The target was a bacterial protein containing a cyclophilin-like domain.

Target sequence: MRVILSLFCLFSFVLGEKMEIFVTIKEQKLKAVLAENSSAKALYKELEKGDIIINASDYGGFEKSGKLPSPLPRNDEQITMQPCDIILYSGQTFVLAYDTNSWLLTRLGKLDGISKDELKKLLGTGDAKIRLSVR

Its site, formed mostly by strands and partly by loops, faced the third and fourth helices of an 88-residue minibinder.

Starting binder sequence: QSEEEIIARLAEIGAQGLSAEEQAARMLEVFIEEGAGMREQQAIIQEYVKRYIDDEEERQELLLAFQDAQRAYYDEHGPDAFPDPAAQ

The two are predicted to dock like this:
């Protein structure tokens, strides 16, 4: 009798390293923990090549968003994004949520160490410049 | 217009054999004419696809095309593009 099920449990026991990036807004550098999916991994790999700057605009009163230089793999699910969530819309739109919205979206990660109210104040009204980096 | 009347209008558009992009644009025009807020639009179009479209990939194609249209419209018209969330 083979113990194939035990081998799957053993492989599942090996913890993967969480990926972290930095999100800089108005000179404030914030840490973000990336999701465990191919979309987030692809974002990390792009950032290893160099920083990405997004001139984000407001959408709907719940997010700042703008296009990435190139599309990423999509892992779309029906989700409700929360403040501080980092989202990929339609494979190429980077989204930083400061309020809730429910739609067909891909999770990329979440900002750490900042509250909803602090994030809204930091982002301000209108456009926001967001710099993404691995360091 | 009631939600059911709006869904009936969406169904008339959906029966025309249009591309997802053309359907999305026409359906957004219906919502704008009706004065529907963003979340009301999202709820109603999700109900429409649930009732009228069996194929999950076809549902997702229309929903993504629709939010593309919403985003483009919002980008052009700014924060006043759609009614206040309180209208939801």
């Amino acid at each position: 009798m083979r113990v194939i099920l035990s081998l799957f449990c053993l492989f599942s026991f090996v913890l993967g390293e969480k990926m972290e990036i930095f999100v800089t807004i108005k000179e404030q550098k914030l840490k973000a923990v990336l999701a465990e999916n191919s979309s987030a991994k692809a974002l990390y790999k792009e950032l290893e090549k160099g920083d990405i700057i997004i001139n984000a605009s407001d959408y709907g009163g719940f997010e700042k968003s703008g296009k990435l230089p190139s599309p990423l793999p999509r892992n779309d699910e029906q989700i409700t994004m929360q403040p501080c969530d980092i989202i990929l819309y339609s494979g190429q739109t980077f989204v930083l949520a400061y309020d809730t919205n429910s739609w067909l979206l891909t999770r990329l990660g979440k900002l750490d160490g900042i509250s909803k109210d602090e994030l809204k104040k930091l982002l301000g009204t209108g456009d926001a410049k967001i710099r993404l980096s691995v360091r | 217009q009631s939600e059911e009347e709006i869904i009936a209008r969406l169904a008339e558009i959906g029966a025309q054999g249009l591309s997802a992009e053309e359907q999305a644009a026409r359906m957004l025009e219906v919502f704008i004419e009706e004065g529907a807020g963003m979340r009301e639009q999202q709820a109603i179009i999700q109900e429409y696809v649930k009732r009228y479209i069996d194929d999950e990939e076809e549902r997702q194609e229309l929903l993504l095309a629709f939010q593309d249209a919403q985003r483009a419209y919002y980008d052009e018209h700014g924060p006043d593009a759609f009614p206040d969330p309180a209208a939801q």

On the target, aromatic Tyr59, Phe62, Tyr89 and Trp103 offered packing surfaces along with Leu104, while Glu63, Ser65 and the loop backbone at Gly60 and Thr100 offered polar partners. All structures and outcomes described here were computed, not measured. Each candidate carried one or more replacements in the binder and was compared with the incumbent, the best design up to that point.

The first candidate changed Arg39 to Gln in helix 3, where the arginine hydrogen-bonded to the backbone of target Thr100. It ranked about the same and was not adopted. Glutamine made the same bond, suggesting that this contact did not need a positive charge.

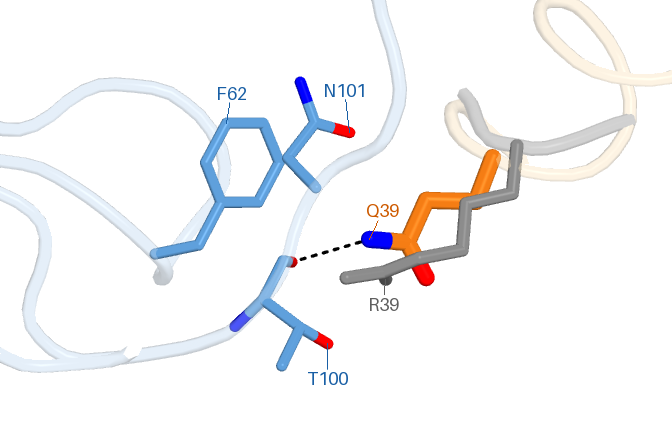
Arg39 to Gln near target Phe62, Thr100 and Asn101, with the old side chain gray, the new one orange and target residues blue. Each close-up shows one of several predicted models, with close polar atoms joined by dashes; the discussion ignores those that don't recur across predictions.

A turn along that helix, Gln42 to Met replaced a residue lying against target Trp103. This was predicted to impair binding. Methionine still lay against the ring, so the contacts did not explain the loss, but a more hydrophobic side chain brought no advantage.

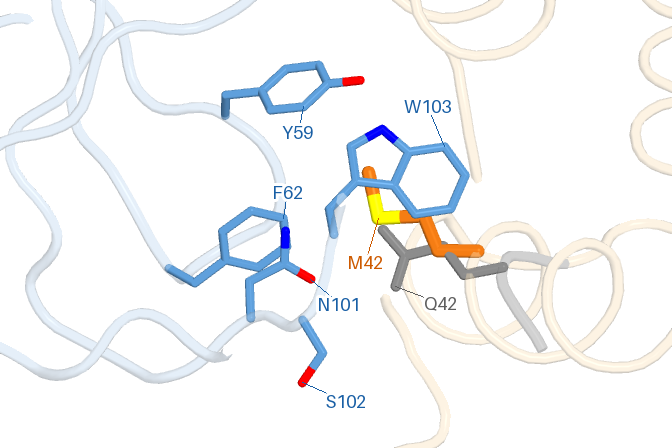
Gln42 to Met beside target Asn101, Ser102 and Trp103.

In helix 4, Gln60 to Asp altered a side chain touching target Leu104. The candidate ranked better and became the incumbent. Aspartate touched the same leucine and gained no partner, so any benefit from its shorter reach or negative charge could only be inferred.

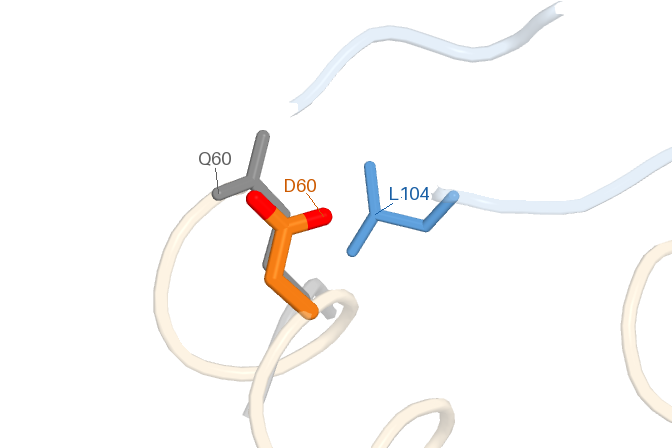
Gln60 to Asp next to target Leu104.

Asp68 to Glu lengthened a helix 4 residue that hydrogen-bonded to target Tyr89 through both backbone and side chain. It ranked far worse, and the binder could no longer be placed reliably on the target. Since the charge was unchanged, the extra methylene may have spoiled a closely fitted hydrogen-bond geometry.

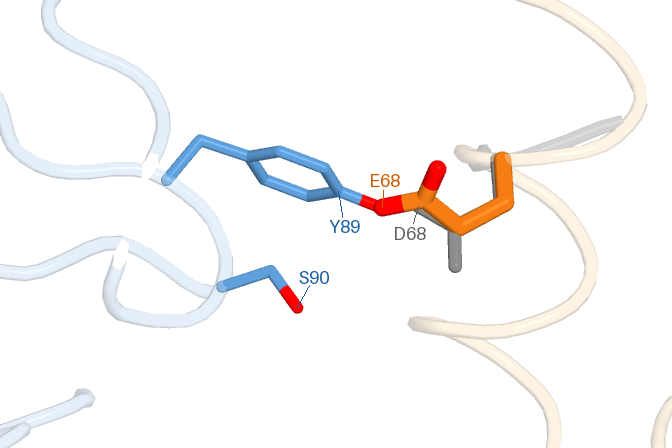
Asp68 to Glu, overlaid on the incumbent's pose, with target Tyr89 and Ser90.

Gln46 to Ala trimmed a helix 3 side chain that bonded to the backbone of target Ser102 and rested on Trp103. Predicted binding was essentially unchanged, and the incumbent stayed. Alanine had no stable contact with the target, which implied that the glutamine's interactions had been worth little overall.

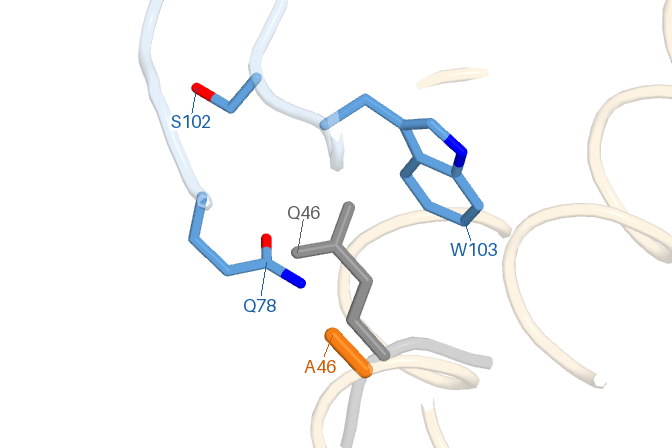
Gln46 to Ala near target Gln78, Ser102 and Trp103.

The next candidate combined Asp60 to Asn with Leu63 to Val, at helix 4 positions touching target Leu104 and Trp103 respectively. Together they were predicted to destabilize the complex. Both kept their partners, but binder Ile45 and Gln46 came away from Trp103, and Gln46 lost its bond to target Ser102. New hydrogen bonds from binder Gln67 to target Leu104 and binder Arg71 to target Tyr59 apparently did not compensate. Either the lost charge or looser packing around the tryptophan could have been responsible.

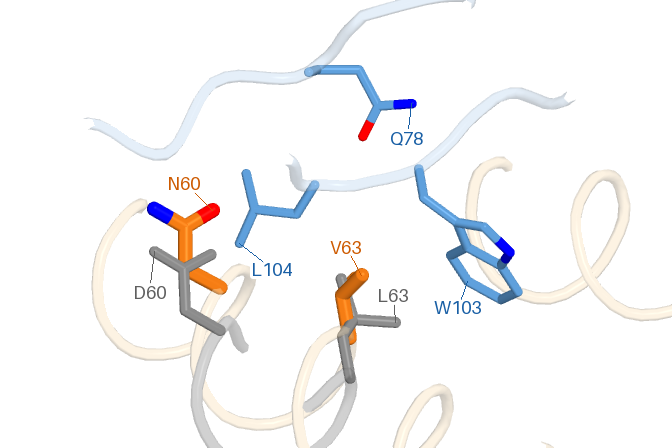
Asp60 to Asn and Leu63 to Val with target Gln78, Trp103 and Leu104.

Gln67 to Asn shortened a helix 4 residue nestled among target Tyr59, Tyr89 and Trp103. The result ranked worse. Asparagine hydrogen-bonded to both tyrosines and still touched Tyr89 and Trp103, but it stopped packing against Tyr59, which also lost its bond from binder Gln70. The new polar contacts may not have repaid that disturbance.

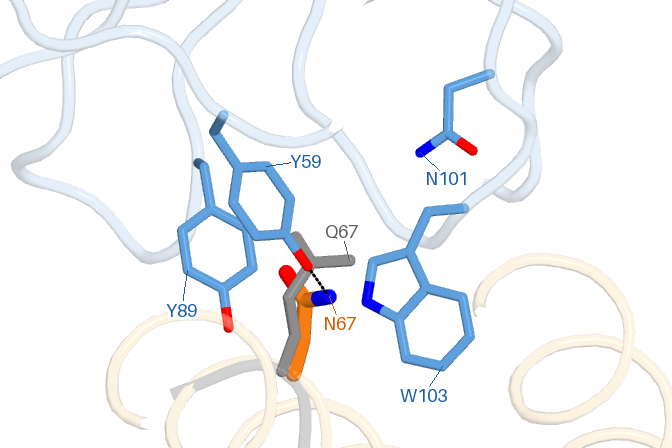
Gln67 to Asn among target Tyr59, Tyr89 and Trp103.

Farther along helix 4, Tyr74 to Ala removed a ring that covered target Tyr59 and Gly60. A large destabilization was predicted, with no dependable arrangement of the complex. Glycine leaves backbone exposed for a flat ring to lie on, and a methyl group probably could not cover that surface.

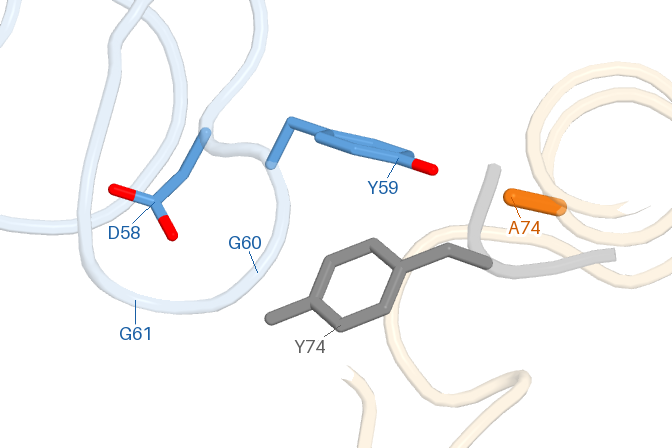
Tyr74 to Ala by target Asp58, Tyr59, Gly60 and Gly61.

Asp60 to Glu extended the binder's acid beside target Leu104. This replacement was predicted to impair binding, although the leucine contact remained. The contacts gave no explanation, but with both glutamine and glutamate ranking below aspartate, short length seemed to matter and charge alone seemed insufficient.

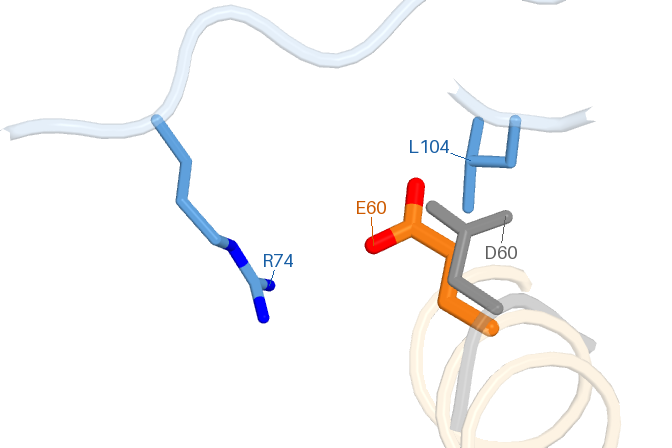
Asp60 to Glu with target Arg74 and Leu104.

Arg71 to Ser changed a helix 4 residue that lay against target Tyr59 and Tyr89, formed a salt bridge with Glu63 and hydrogen-bonded to Ser65. The candidate ranked far worse. Serine retained only the Tyr89 contact, and the binder shifted: its Met38 left target Gly60 and Phe62, and its Asp60 left Leu104, while new hydrogen bonds reached target Tyr59, Arg74 and Asn101. Arginine's long stem and charged tip had probably helped hold the binder in register.

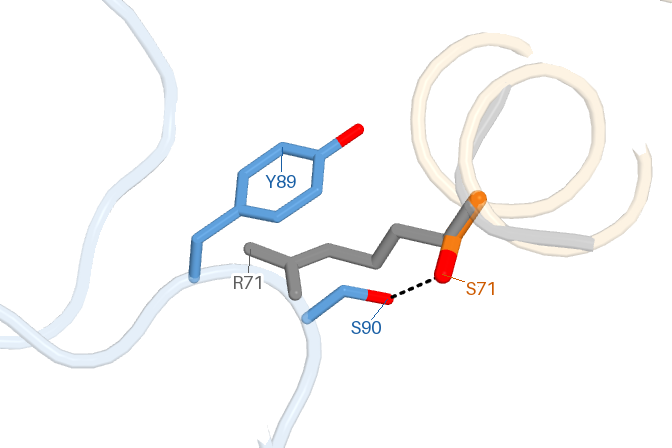
Arg71 to Ser near target Tyr89 and Ser90, with the earlier binder overlaid on the candidate's pose.

Gln46 to Tyr was then paired with Gln67 to Gly. The first glutamine contacted target Ser102 and Trp103, and the second touched Tyr59, Tyr89 and Trp103. The pair was predicted to improve binding greatly, and both joined Asp60 in the incumbent. Binder Tyr46 packed against target Gln78 and Trp103 and hydrogen-bonded to the backbone of Trp103 and Leu104. Gly67 only grazed the three aromatics, and binder Gln70 lost its bond to Tyr59. The tyrosine's broader contacts offered a plausible explanation, but glycine might also have relieved crowding, and neither replacement was tested alone.

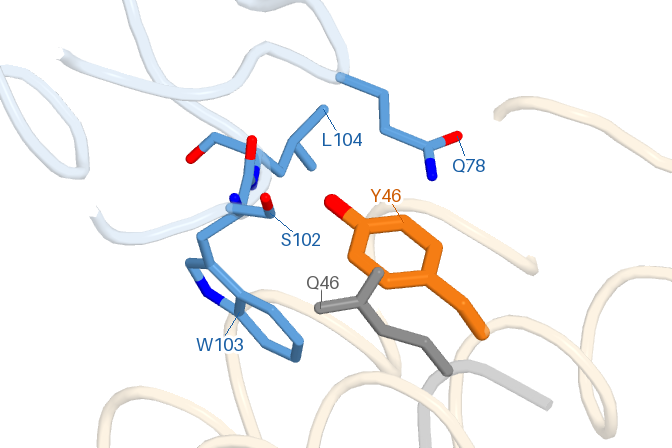
Gln46 to Tyr with target Gln78, Ser102, Trp103 and Leu104.

Another pair was Gly67 to His and Tyr74 to Arg. The glycine scarcely met the target's aromatics, while the tyrosine covered target Tyr59 and Gly60 and, in this model, bonded to Asp58. The candidate ranked far worse and yielded no trustworthy binding mode. Histidine may have crowded the interface, or arginine may have been a poor substitute for the ring; the effects could not be separated.

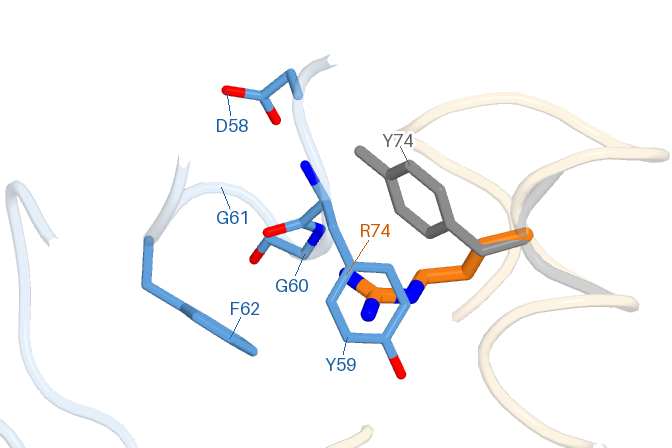
Tyr74 to Arg, overlaid on the incumbent's pose, near target Asp58, Tyr59 and Gly60.

Arg39 to Gln was tried again on the current incumbent, whose arginine still bonded to the backbone of target Thr100. It was predicted to stabilize the complex and was carried forward. Glutamine kept that bond and added one to target Asn101. The intervening replacements may have positioned it to reach this second partner, a reminder that a neutral result can depend on the surrounding design.

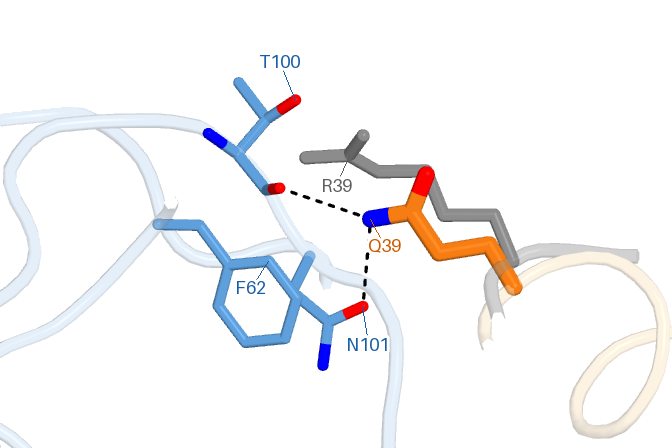
Arg39 to Gln beside target Phe62, Thr100 and Asn101.

Leu64 to Tyr and Arg71 to Met came together in helix 4. The leucine touched target Tyr89, Ser90 and Leu104 and bonded to Tyr89 through its backbone; the arginine engaged Tyr59, Glu63, Ser65 and Tyr89. Binding was predicted to be severely impaired. Binder Tyr64 kept Leu104 but traded its other partners for packing and hydrogen bonds with target Arg74 and Asp76, and binder Leu63 lost touch with Leu104. Met71 retained both target tyrosines, adding a backbone bond to Tyr59, but lost Glu63 and Ser65. That echoed the serine candidate, though the bulkier residue at 64 could also have contributed.

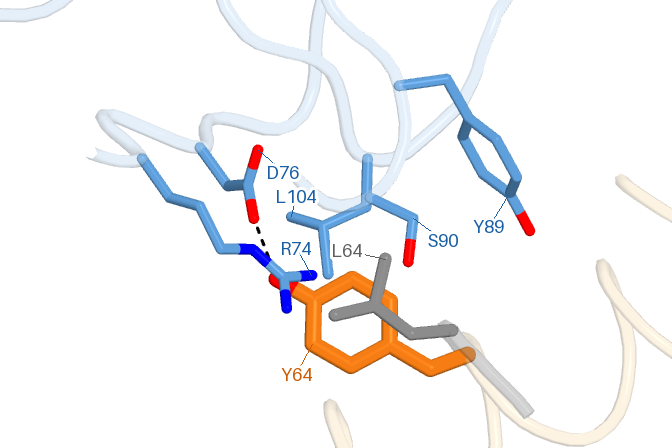
Leu64 to Tyr among target Arg74, Asp76, Tyr89, Ser90 and Leu104.

In helix 3, Met38 to Ile accompanied Gln42 to Asn. The methionine spanned target Tyr59, Gly60 and Phe62, and the glutamine leaned on Trp103. The ranking hardly moved, so neither was kept. Ile38 lost Gly60, while Asn42 held Trp103 and added bonds to target Asn101 and the Ser102 backbone. Binder Tyr74 gained a bond to target Asp58, but binder Gln39 and Tyr46 lost theirs to Asn101 and Leu104. Gains and losses appeared to cancel.

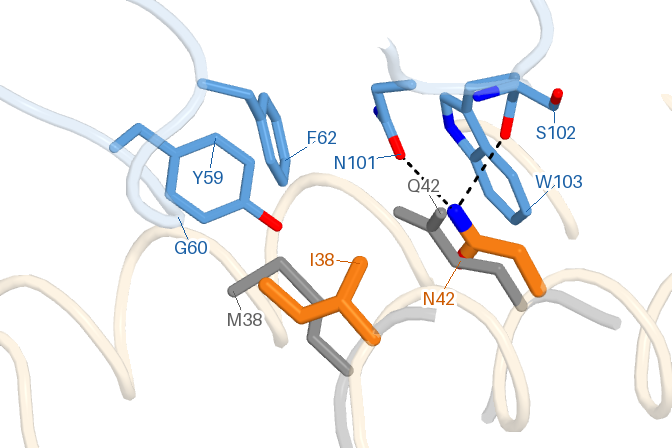
Met38 to Ile and Gln42 to Asn with target Tyr59, Phe62, Asn101 and Trp103.

Tyr74 to Met replaced the binder ring that lay on target Tyr59 and Gly60 and here bonded to the Gly60 backbone. It ranked worse. Methionine touched only Tyr59. Binder Met38 also lost Gly60 and binder Asp68 lost a bond to target Tyr89, although Gln39 gained contact with target Phe62. A flexible hydrophobic chain seemed to reproduce only part of the ring's role.

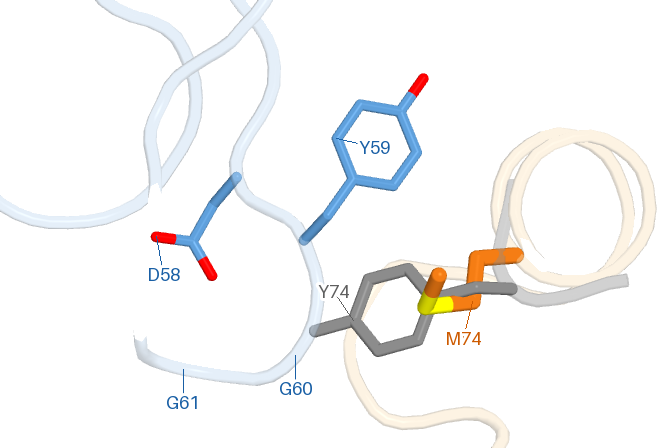
Tyr74 to Met near target Asp58, Tyr59 and Gly60.

Tyr74 to Lys put a charged chain in place of the same ring over target Tyr59 and Gly60. This was predicted to destabilize the complex greatly. Lysine touched Tyr59 and bonded to the backbone of target Asp58, but left Gly60. Binder Gln39 traded its Asn101 bond for contact with Phe62, and binder Leu63 and Leu64 lost packing against target Leu104 and Tyr89 respectively. The replacement apparently loosened distant parts of the interface too.

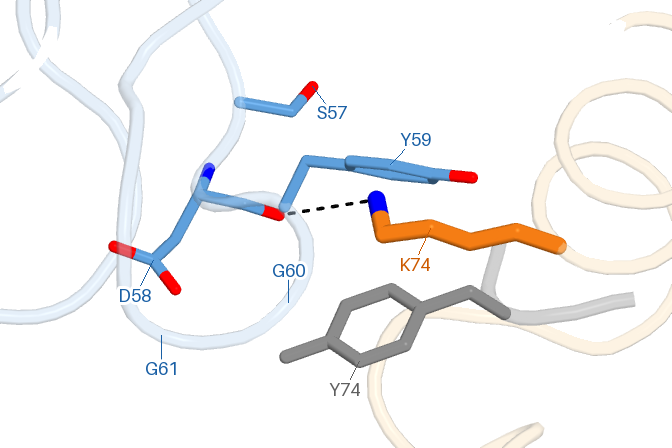
Tyr74 to Lys near target Ser57, Asp58, Tyr59 and Gly60.

The best design overall carried Arg39 to Gln, Gln46 to Tyr, Gln60 to Asp and Gln67 to Gly. It ranked far better than the start, and its interface was predicted with confidence.

Final binder sequence: QSEEEIIARLAEIGAQGLSAEEQAARMLEVFIEEGAGMQEQQAIIYEYVKRYIDDEEERDELLLAFGDAQRAYYDEHGPDAFPDPAAQ

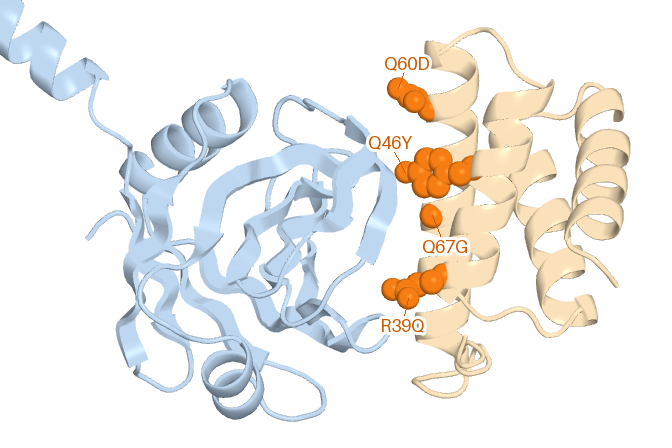
The final complex, with the target pale blue, the binder pale orange and side chains that differ from the start as orange spheres.

Against this target, the predictions favored three anchors on binder helix 4: a tyrosine at 74 over target Tyr59 and Gly60, an arginine at 71 reaching Glu63 and Ser65, and a short aspartate at 68 bonding to Tyr89. Around target Trp103 and Leu104, the preferred design kept hydrophobic binder residues at 45, 63, 64 and 66, a polar amide at 42 and aspartate at 60. The largest predicted gain came from tyrosine at 46 together with glycine at 67, and in that setting glutamine was preferred at 39. The predictions disfavored lengthening either aspartate, removing the ring at 74 or the arginine at 71, and placing methionine at 42 or asparagine at 67. They also argued against trading an anchor for new hydrogen bonds, which repeatedly appeared in candidates that ranked worse.